# Shaping an antibody against an FtsK gamma domain

A lysine at the very end of the chain, with a long, positively charged side chain, marks one edge of this binding site. It belongs to our target, an FtsK gamma domain-containing protein from Anaerolineae, and the binder is an antibody Fv. All structures and outcomes here are computed predictions, and none has been tested experimentally.

Target sequence: MNSTTNFEVTQDVRQKVIKFVIQNGFITNRQCRLLLGIGYGQAIALFRKLVESGELIREGKTSSVRYRLPIK

Starting design: VH: QVQLVQSGAEVKKPGASVKVSCKASGYTFTDYIMNWVRQATGQGLEWMGGMLPKFDLAGYAQKFQGRVTMTTNTAISTAYMELSSLRSEDTAVYYCVRSILVRIGDYLSYPLDPWGQGTLVTVSS VL: QSVLTQPPSASGTPGQRVTISCSGSSSNIGGFFVSWYQQLPGTAPKLLIYSNNKRPSGVPDRFSGSKSGTSASLAIGGLQSEDEADYYCAAETGDDGTPGVFGGGTRLTVL

Structure prediction before any mutation:
Amino acid sequence: MNSTTNFEVTQDVRQKVIKFVIQNGFITNRQCRLLLGIGYGQAIALFRKLVESGELIREGKTSSVRYRLPIK
Amino acid sequence: QVQLVQSGAEVKKPGASVKVSCKASGYTFTDYIMNWVRQATGQGLEWMGGMLPKFDLAGYAQKFQGRVTMTTNTAISTAYMELSSLRSEDTAVYYCVRSILVRIGDYLSYPLDPWGQGTLVTVSS
Amino acid sequence: QSVLTQPPSASGTPGQRVTISCSGSSSNIGGFFVSWYQQLPGTAPKLLIYSNNKRPSGVPDRFSGSKSGTSASLAIGGLQSEDEADYYCAAETGDDGTPGVFGGGTRLTVL
């Protein structure tokens, strides 16, 4: 039986990112990596989960991607 | 029609805490960030932090980290700001104010509208 | 000290045009949007200008905003006695959170 671990989005990680976006208005992959001390792929996986949960909205094109809060 | 109504003036001693309330009406409370901004007598405006009721999370200005807590009760569309370990320099009018998201091309802007009427907190011995 | 610099006072007579300056840096005004707030005596601030030069509904067109480089300006044409108030610029930043930073305010006296 093969056990596989994926990158885990803890409540603490989720809260750090959302609080950063409340403070900053948006977050980029680079800012996420600096904030959390994680790698590029881990930041992508985190953002994918937060977008799927409706907690962030992905905006922009390939080189200018950023994530904002779902607010009006 | 959009309105923010704050709790009344408070007088506190140094070392105490204060909790100011802000009742919102006329809009969907959970769709906007609620901010707290203070103004010492005869001084400028100072952003303290913002609270997103939808996720029950707040982001605070660095100056207030560890002393401020921002919460909401979404059932009654009310935001709260609690400031602890009060000092005389915390004497100020405290405002709740809503952020509105505005998109200009590829940029985002977050102007503040509307403001509550303000709550005077006086810290004196 | 405020991150954004405004003159502490300004004055004019009814009918004149007055400008209020707001000086910042590339990390705020130079790269991001500017808002202006009017605070009438004894009242809460009110949004006057957003996104550098846009007026909310209900704000007269004699109020206008502009931005050049790292500076912003509020112009009040056809000055009226009810324009006597404190005026604050604010700018969003990439560094200090939203809504960013405020100027120290300018007290406008209508003579």

Numbering runs sequentially along each chain, without an antibody numbering scheme. Binder residues are called heavy or light.

In the starting model, heavy D31, Y32 and L101 gather around that lysine, target K72. Heavy CDR-H2 lies against a helix carrying target Q15, I18 and I22, while CDR-H3 reaches toward target E59, R66 and R68. Each round alters the running best, initially this design.

## Round 1: F to Y at light position 33

For predicted binding, is F to Y at light position 33 an upgrade or a downgrade? An upgrade, and it becomes the running best.

Neither ring at this CDR-L1 position makes steady contact with the target, so the added hydroxyl presumably acts indirectly. Neighboring light F32 now rests against target F26, and heavy R103 is no longer close to the like charge of target R66. Either change might help, although heavy Y110 also loses contact with target I71.

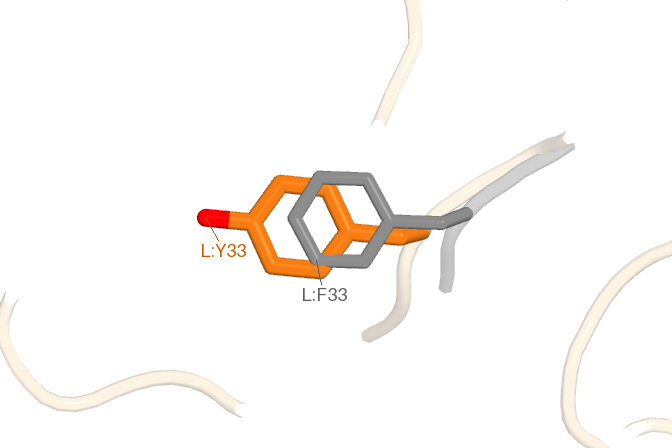
F to Y at light 33, with the old side chain gray and the new one orange; target residues, blue in these close-ups, are too distant to appear. Each close-up shows one of several predicted models, with close polar atoms joined by dashes; the description keeps to bonds found in a majority of the models.

## Round 2: L to D at heavy position 57

What should L to D at heavy position 57 do to target engagement? Probably weaken it greatly, so leucine stays.

This CDR-H2 leucine lies against target Q15 and I18. With aspartate, the model finds no reliable arrangement of the complex. A likely reason is that a short, charged side chain gives up hydrophobic contact and is costly to bury beside an isoleucine.

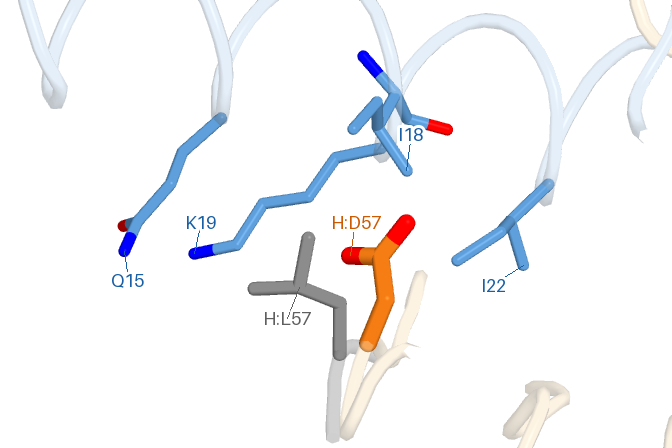
L to D at heavy 57, overlaid on the earlier pose near target Q15, I18, K19 and I22.

## Round 3: T to D at light position 98

Is the binder predicted to be worse than the running best after T to D at light position 98? No, it is expected to bind about the same, and threonine is kept.

In CDR-L3, threonine hydrogen-bonds to the backbone of target Q23 and touches target N24. Aspartate holds no steady contact, while heavy Y110 regains target I71. The threonine contacts may be worth little, or the gain may offset their loss.

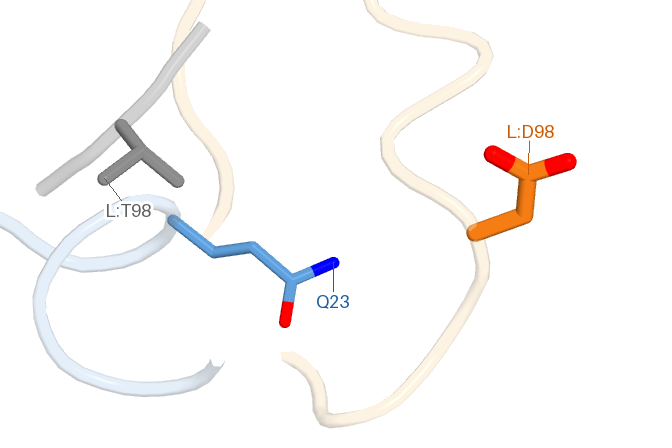
T to D at light 98 beside target Q23, with the old binder overlaid on the new pose.

## Round 4: L to W at heavy position 57

Does L to W at heavy position 57 upgrade or downgrade modelled binding? It is a large downgrade and is dropped.

Leucine's contacts with target Q15 and I18 give way to a complex that cannot be placed with confidence. Tryptophan is hydrophobic too, but its broad, rigid rings probably need more room than the helix allows. Alongside the aspartate result, this suggests that both size and chemistry matter.

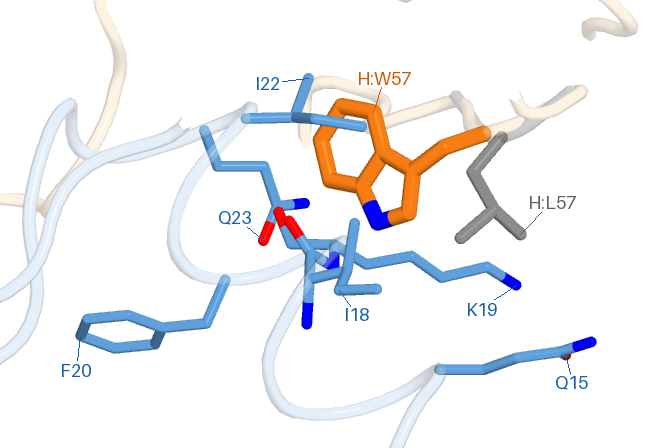
L to W at heavy 57, overlaid on the earlier pose near target Q15, I18, K19 and I22.

## Round 5: Y to D at heavy position 110

Predict how Y to D at heavy position 110 affects engagement. It probably becomes far weaker, so tyrosine remains.

This CDR-H3 tyrosine leans on target G25 and hydrogen-bonds to its backbone. The aspartate variant has no dependable pose. Aspartate is probably too short to cover the same surface, and it cannot donate a hydrogen bond as the tyrosine hydroxyl can.

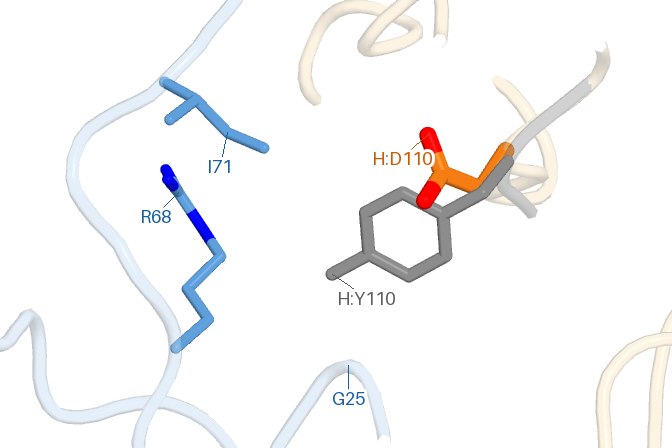
Y to D at heavy 110, overlaid on the earlier pose near target G25, R68 and I71.

## Round 6: R to Y at heavy position 103, G to A at light position 97

Is predicted binding worse after R to Y at heavy 103 and G to A at light 97? No, it is far better, and both enter the running best.

Heavy R103 forms a salt bridge with target E59 but sits near positive target R68; tyrosine merely grazes target I57. Light G97 brushes target N24, and alanine brushes both target Q23 and N24.

Elsewhere, heavy I33, L57 and L101 gain contacts with target L69, K19 and K72, respectively. Heavy L52 leaves target I22 and I71, and heavy L101 leaves target R68. Relief of charge repulsion or a stiffer CDR-L3 could lie behind this resettling, but this round alone cannot separate the replacements.

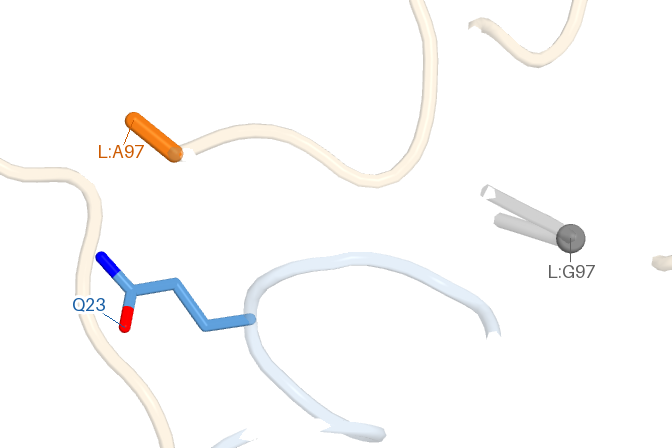
G to A at light 97 beside target Q23, with the old binder overlaid on the new pose.

## Round 7: G to D at light position 31, A to S at light position 97

Are G to D at light 31 and A to S at light 97 a predicted upgrade or downgrade? Together they are a large downgrade, and neither is kept.

Beforehand, light G31 only skims target R66, and light A97 skims target Q23 and N24. Afterward the pose is uncertain. Such faint contacts do not explain the loss; either replacement might disturb the shape of its loop.

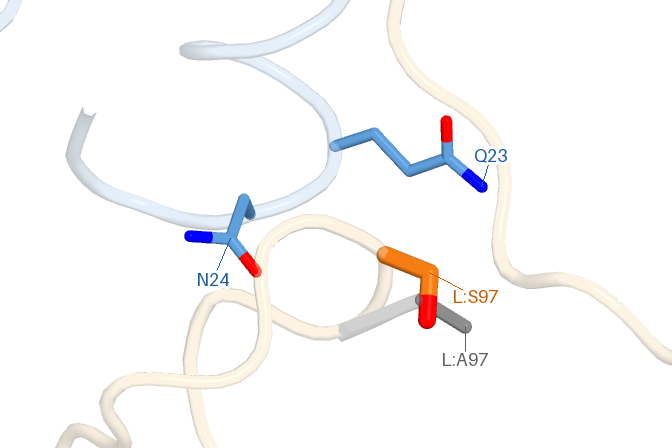
A to S at light 97, overlaid on the earlier pose near target Q23 and N24.

## Round 8: L to W at heavy position 57

What is expected of engagement when L to W at heavy position 57 is made in the current running best? Probably a steep fall, so leucine stays.

Leucine now touches target K19 as well as Q15 and I18. Tryptophan again yields no trustworthy pose, suggesting that the resettled interface still lacks room for it.

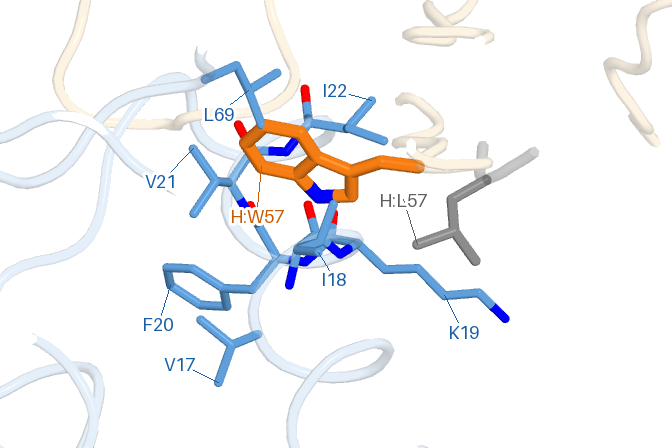
L to W at heavy 57, overlaid on the earlier pose near target I18, K19, I22 and L69.

## Round 9: L to G at heavy position 57, Y to F at heavy position 110

Is the binder expected to be worse after L to G at heavy 57 and Y to F at heavy 110? Yes, far worse, and the pair is discarded.

Glycine removes the side chain facing target Q15, I18 and K19. Heavy Y110 now lies against target R68 and I71 and hydrogen-bonds to the backbone of target L69; phenylalanine keeps the ring but lacks the hydroxyl. The model settles on no clear pose, and either loss could be responsible.

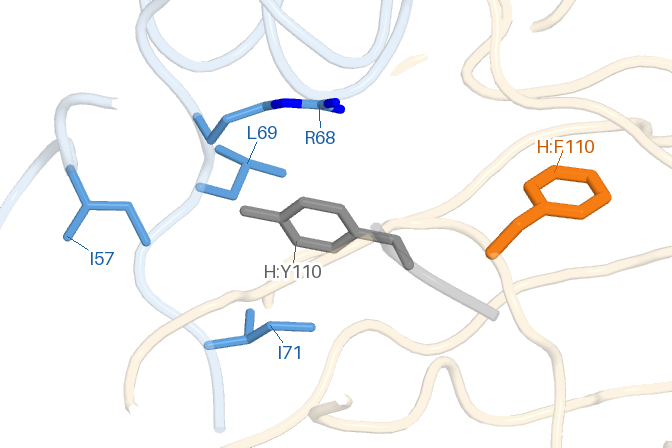
Y to F at heavy 110, overlaid on the earlier pose near target I57, R68, L69 and I71.

## Round 10: F to S at heavy position 55

For computed binding, is F to S at heavy position 55 a step up or down? A long step down, so phenylalanine is retained.

The CDR-H2 ring spans target I18, E55 and P70, whereas serine keeps only a glancing contact with I18. A small polar side chain probably leaves this largely nonpolar hollow unfilled.

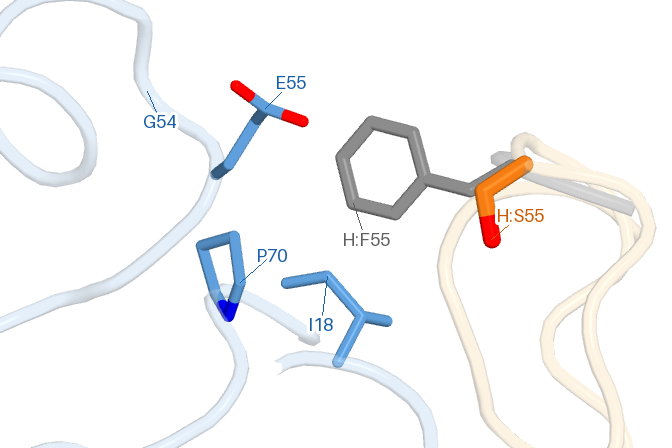
F to S at heavy 55 among target I18, G54, E55 and P70.

## Round 11: G to Y at heavy position 50

Predict the consequence of G to Y at heavy position 50. Engagement is probably much weaker, and glycine stays.

Glycine in CDR-H2 hardly reaches target I22. Tyrosine makes fuller contact with it, but the pose shifts. Heavy L52 gains target I22, and heavy K54 gains target P70 and I71. Meanwhile, heavy I33 loses target L69, and target Q23 loses both its contact with heavy W47 and its hydrogen bond to the heavy Y60 backbone. The ring seems to act as a wedge, displacing contacts worth more than those it adds.

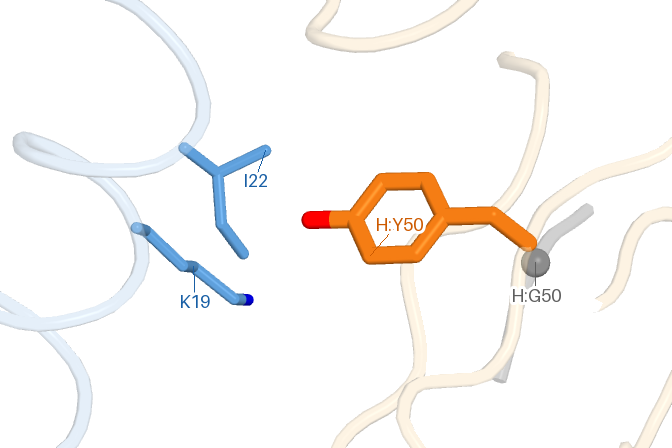
G to Y at heavy 50 near target K19 and I22, with the old binder overlaid on the new pose.

## Round 12: Y to E at heavy position 32

Does Y to E at heavy position 32 make a worse binder in the model? Yes, a far worse one, so it is set aside.

This CDR-H1 tyrosine lies against target K72. Glutamate offers a complementary charge, yet no convincing pose emerges. The lysine may need a flat surface for its hydrocarbon stem more than a second acid beside heavy D31.

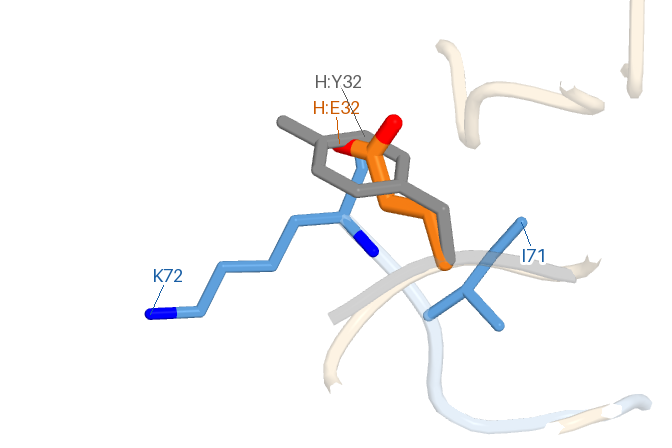
Y to E at heavy 32, overlaid on the earlier pose near target I71 and K72.

## Round 13: Y to I at heavy position 107, Y to G at heavy position 110

Do Y to I at heavy 107 and Y to G at heavy 110 upgrade or downgrade predicted binding? They downgrade it sharply, and both tyrosines stay.

Heavy Y107 covers target E59, G60 and R66 and hydrogen-bonds to target S64. Heavy Y110 meets target R68, L69 and I71. The replacements strip two rings and two hydroxyls from CDR-H3, and the pose becomes unreliable. Their individual costs cannot be told apart.

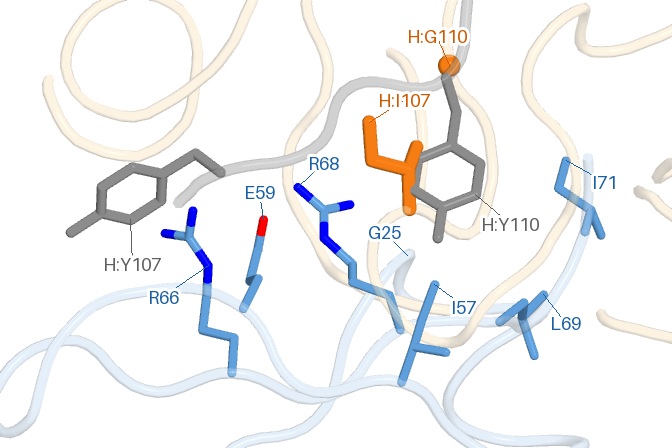
Y to I at heavy 107 and Y to G at heavy 110, overlaid on the earlier pose near target E59, R66, R68, L69 and I71.

## Round 14: D to V at heavy position 31

How should engagement respond to D to V at heavy position 31? It probably weakens greatly, so aspartate is kept.

This CDR-H1 aspartate nestles against target K72, forming a salt bridge and a hydrogen bond between backbones. With valine, the model cannot confidently dock the binder. Valine could in principle keep the backbone bond, so the missing charge is the likelier cause.

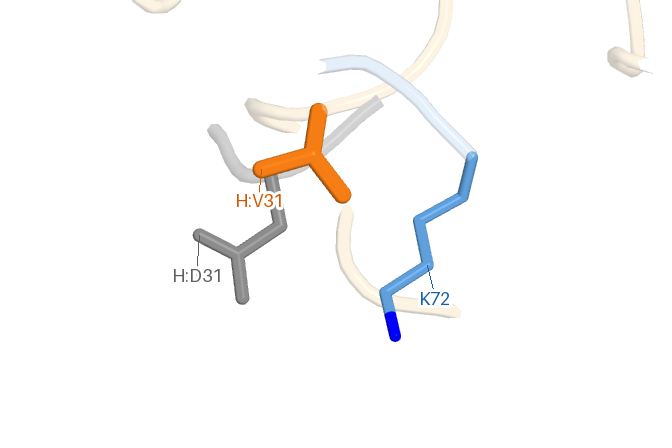
D to V at heavy 31 beside target K72.

## Round 15: Y to E at heavy position 107

Is predicted binding worse after Y to E at heavy position 107? Yes, much worse, and the running best is unchanged.

Tyrosine's contacts with target E59, G60, S64 and R66 give way to an uncertain pose. Although target K61 and R66 are positive, glutamate removes the ring's broad surface and may be repelled by target E59.

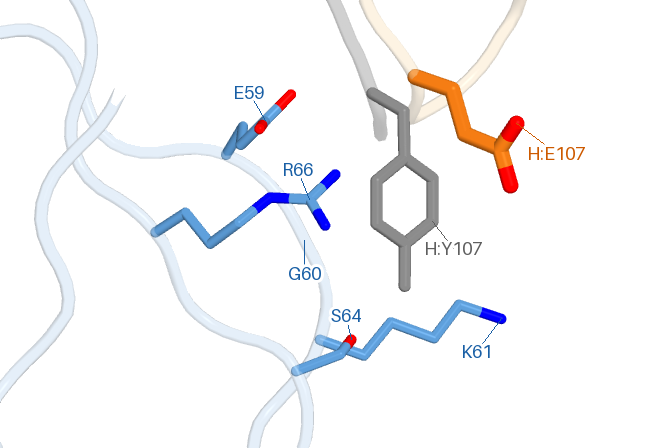
Y to E at heavy 107, overlaid on the earlier pose near target E59, G60, K61, S64 and R66.

## Round 16: Y to R at heavy position 103

For predicted binding, is Y to R at heavy position 103 an upgrade or a downgrade? An upgrade, and it is carried forward.

Tyrosine only grazes target I57. The restored arginine has no steady target contact, so its former salt bridge does not return, and heavy F55 loses target I18. These contacts do not explain the gain.

The reversal does clarify round 6. This variant differs from the round 1 design only by G to A at light 97, so that replacement accounts for the large predicted improvement between them.

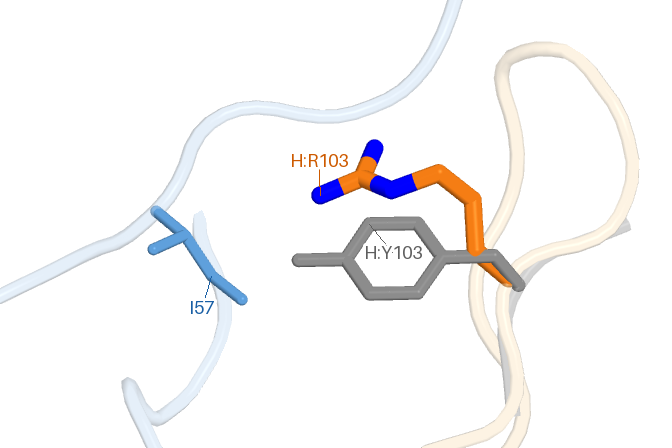
Y to R at heavy 103 near target I57.

## The resulting design

The round 16 design is the best overall, with a confidently modelled interface and far better predicted binding than the start. It carries just two replacements, F to Y at light 33 and G to A at light 97.

Final design: VH: QVQLVQSGAEVKKPGASVKVSCKASGYTFTDYIMNWVRQATGQGLEWMGGMLPKFDLAGYAQKFQGRVTMTTNTAISTAYMELSSLRSEDTAVYYCVRSILVRIGDYLSYPLDPWGQGTLVTVSS VL: QSVLTQPPSASGTPGQRVTISCSGSSSNIGGFYVSWYQQLPGTAPKLLIYSNNKRPSGVPDRFSGSKSGTSASLAIGGLQSEDEADYYCAAETGDDATPGVFGGGTRLTVL

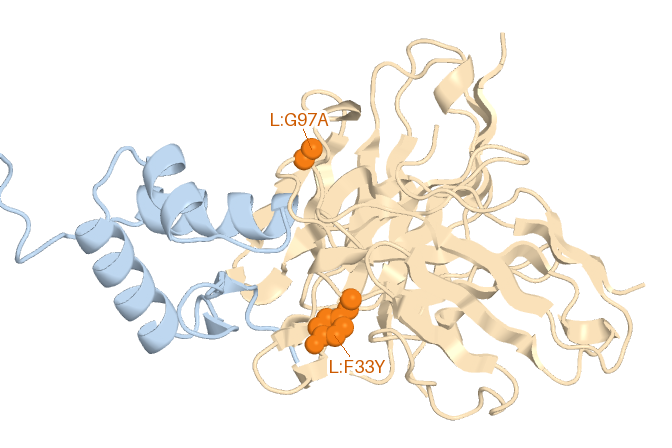
The whole final complex, with the target pale blue, the binder pale orange and side chains that differ from the start as orange spheres.

## What this target wants from a binder

At target K72, the predictions favor an acid at heavy 31 and an aromatic ring at heavy 32. Against target Q15, I18 and K19, they favor a medium-sized hydrophobic residue, leucine, at heavy 57. Heavy 55 suits a ring beside target E55 and P70, and heavy 50 suits glycine, leaving room for target I22.

In CDR-H3, tyrosine is favored at heavy 107, by target E59, G60 and S64, and at heavy 110, by target R68, L69 and I71. The final model also pairs heavy D106 with target K61 and light E92 with target R68, and sets heavy L108 against target I57, E59 and R68, though none of these is varied.

The predictions also favor tyrosine at light 33 and alanine at light 97, which probably help by shaping the loops around them, and arginine over tyrosine at heavy 103. They argue against extra bulk at heavy 50 or 57, shrinking heavy 55 and removing the charge at heavy 31. They also disfavor acids at heavy 32, 57, 107 and 110, even where a positive target residue lies close by.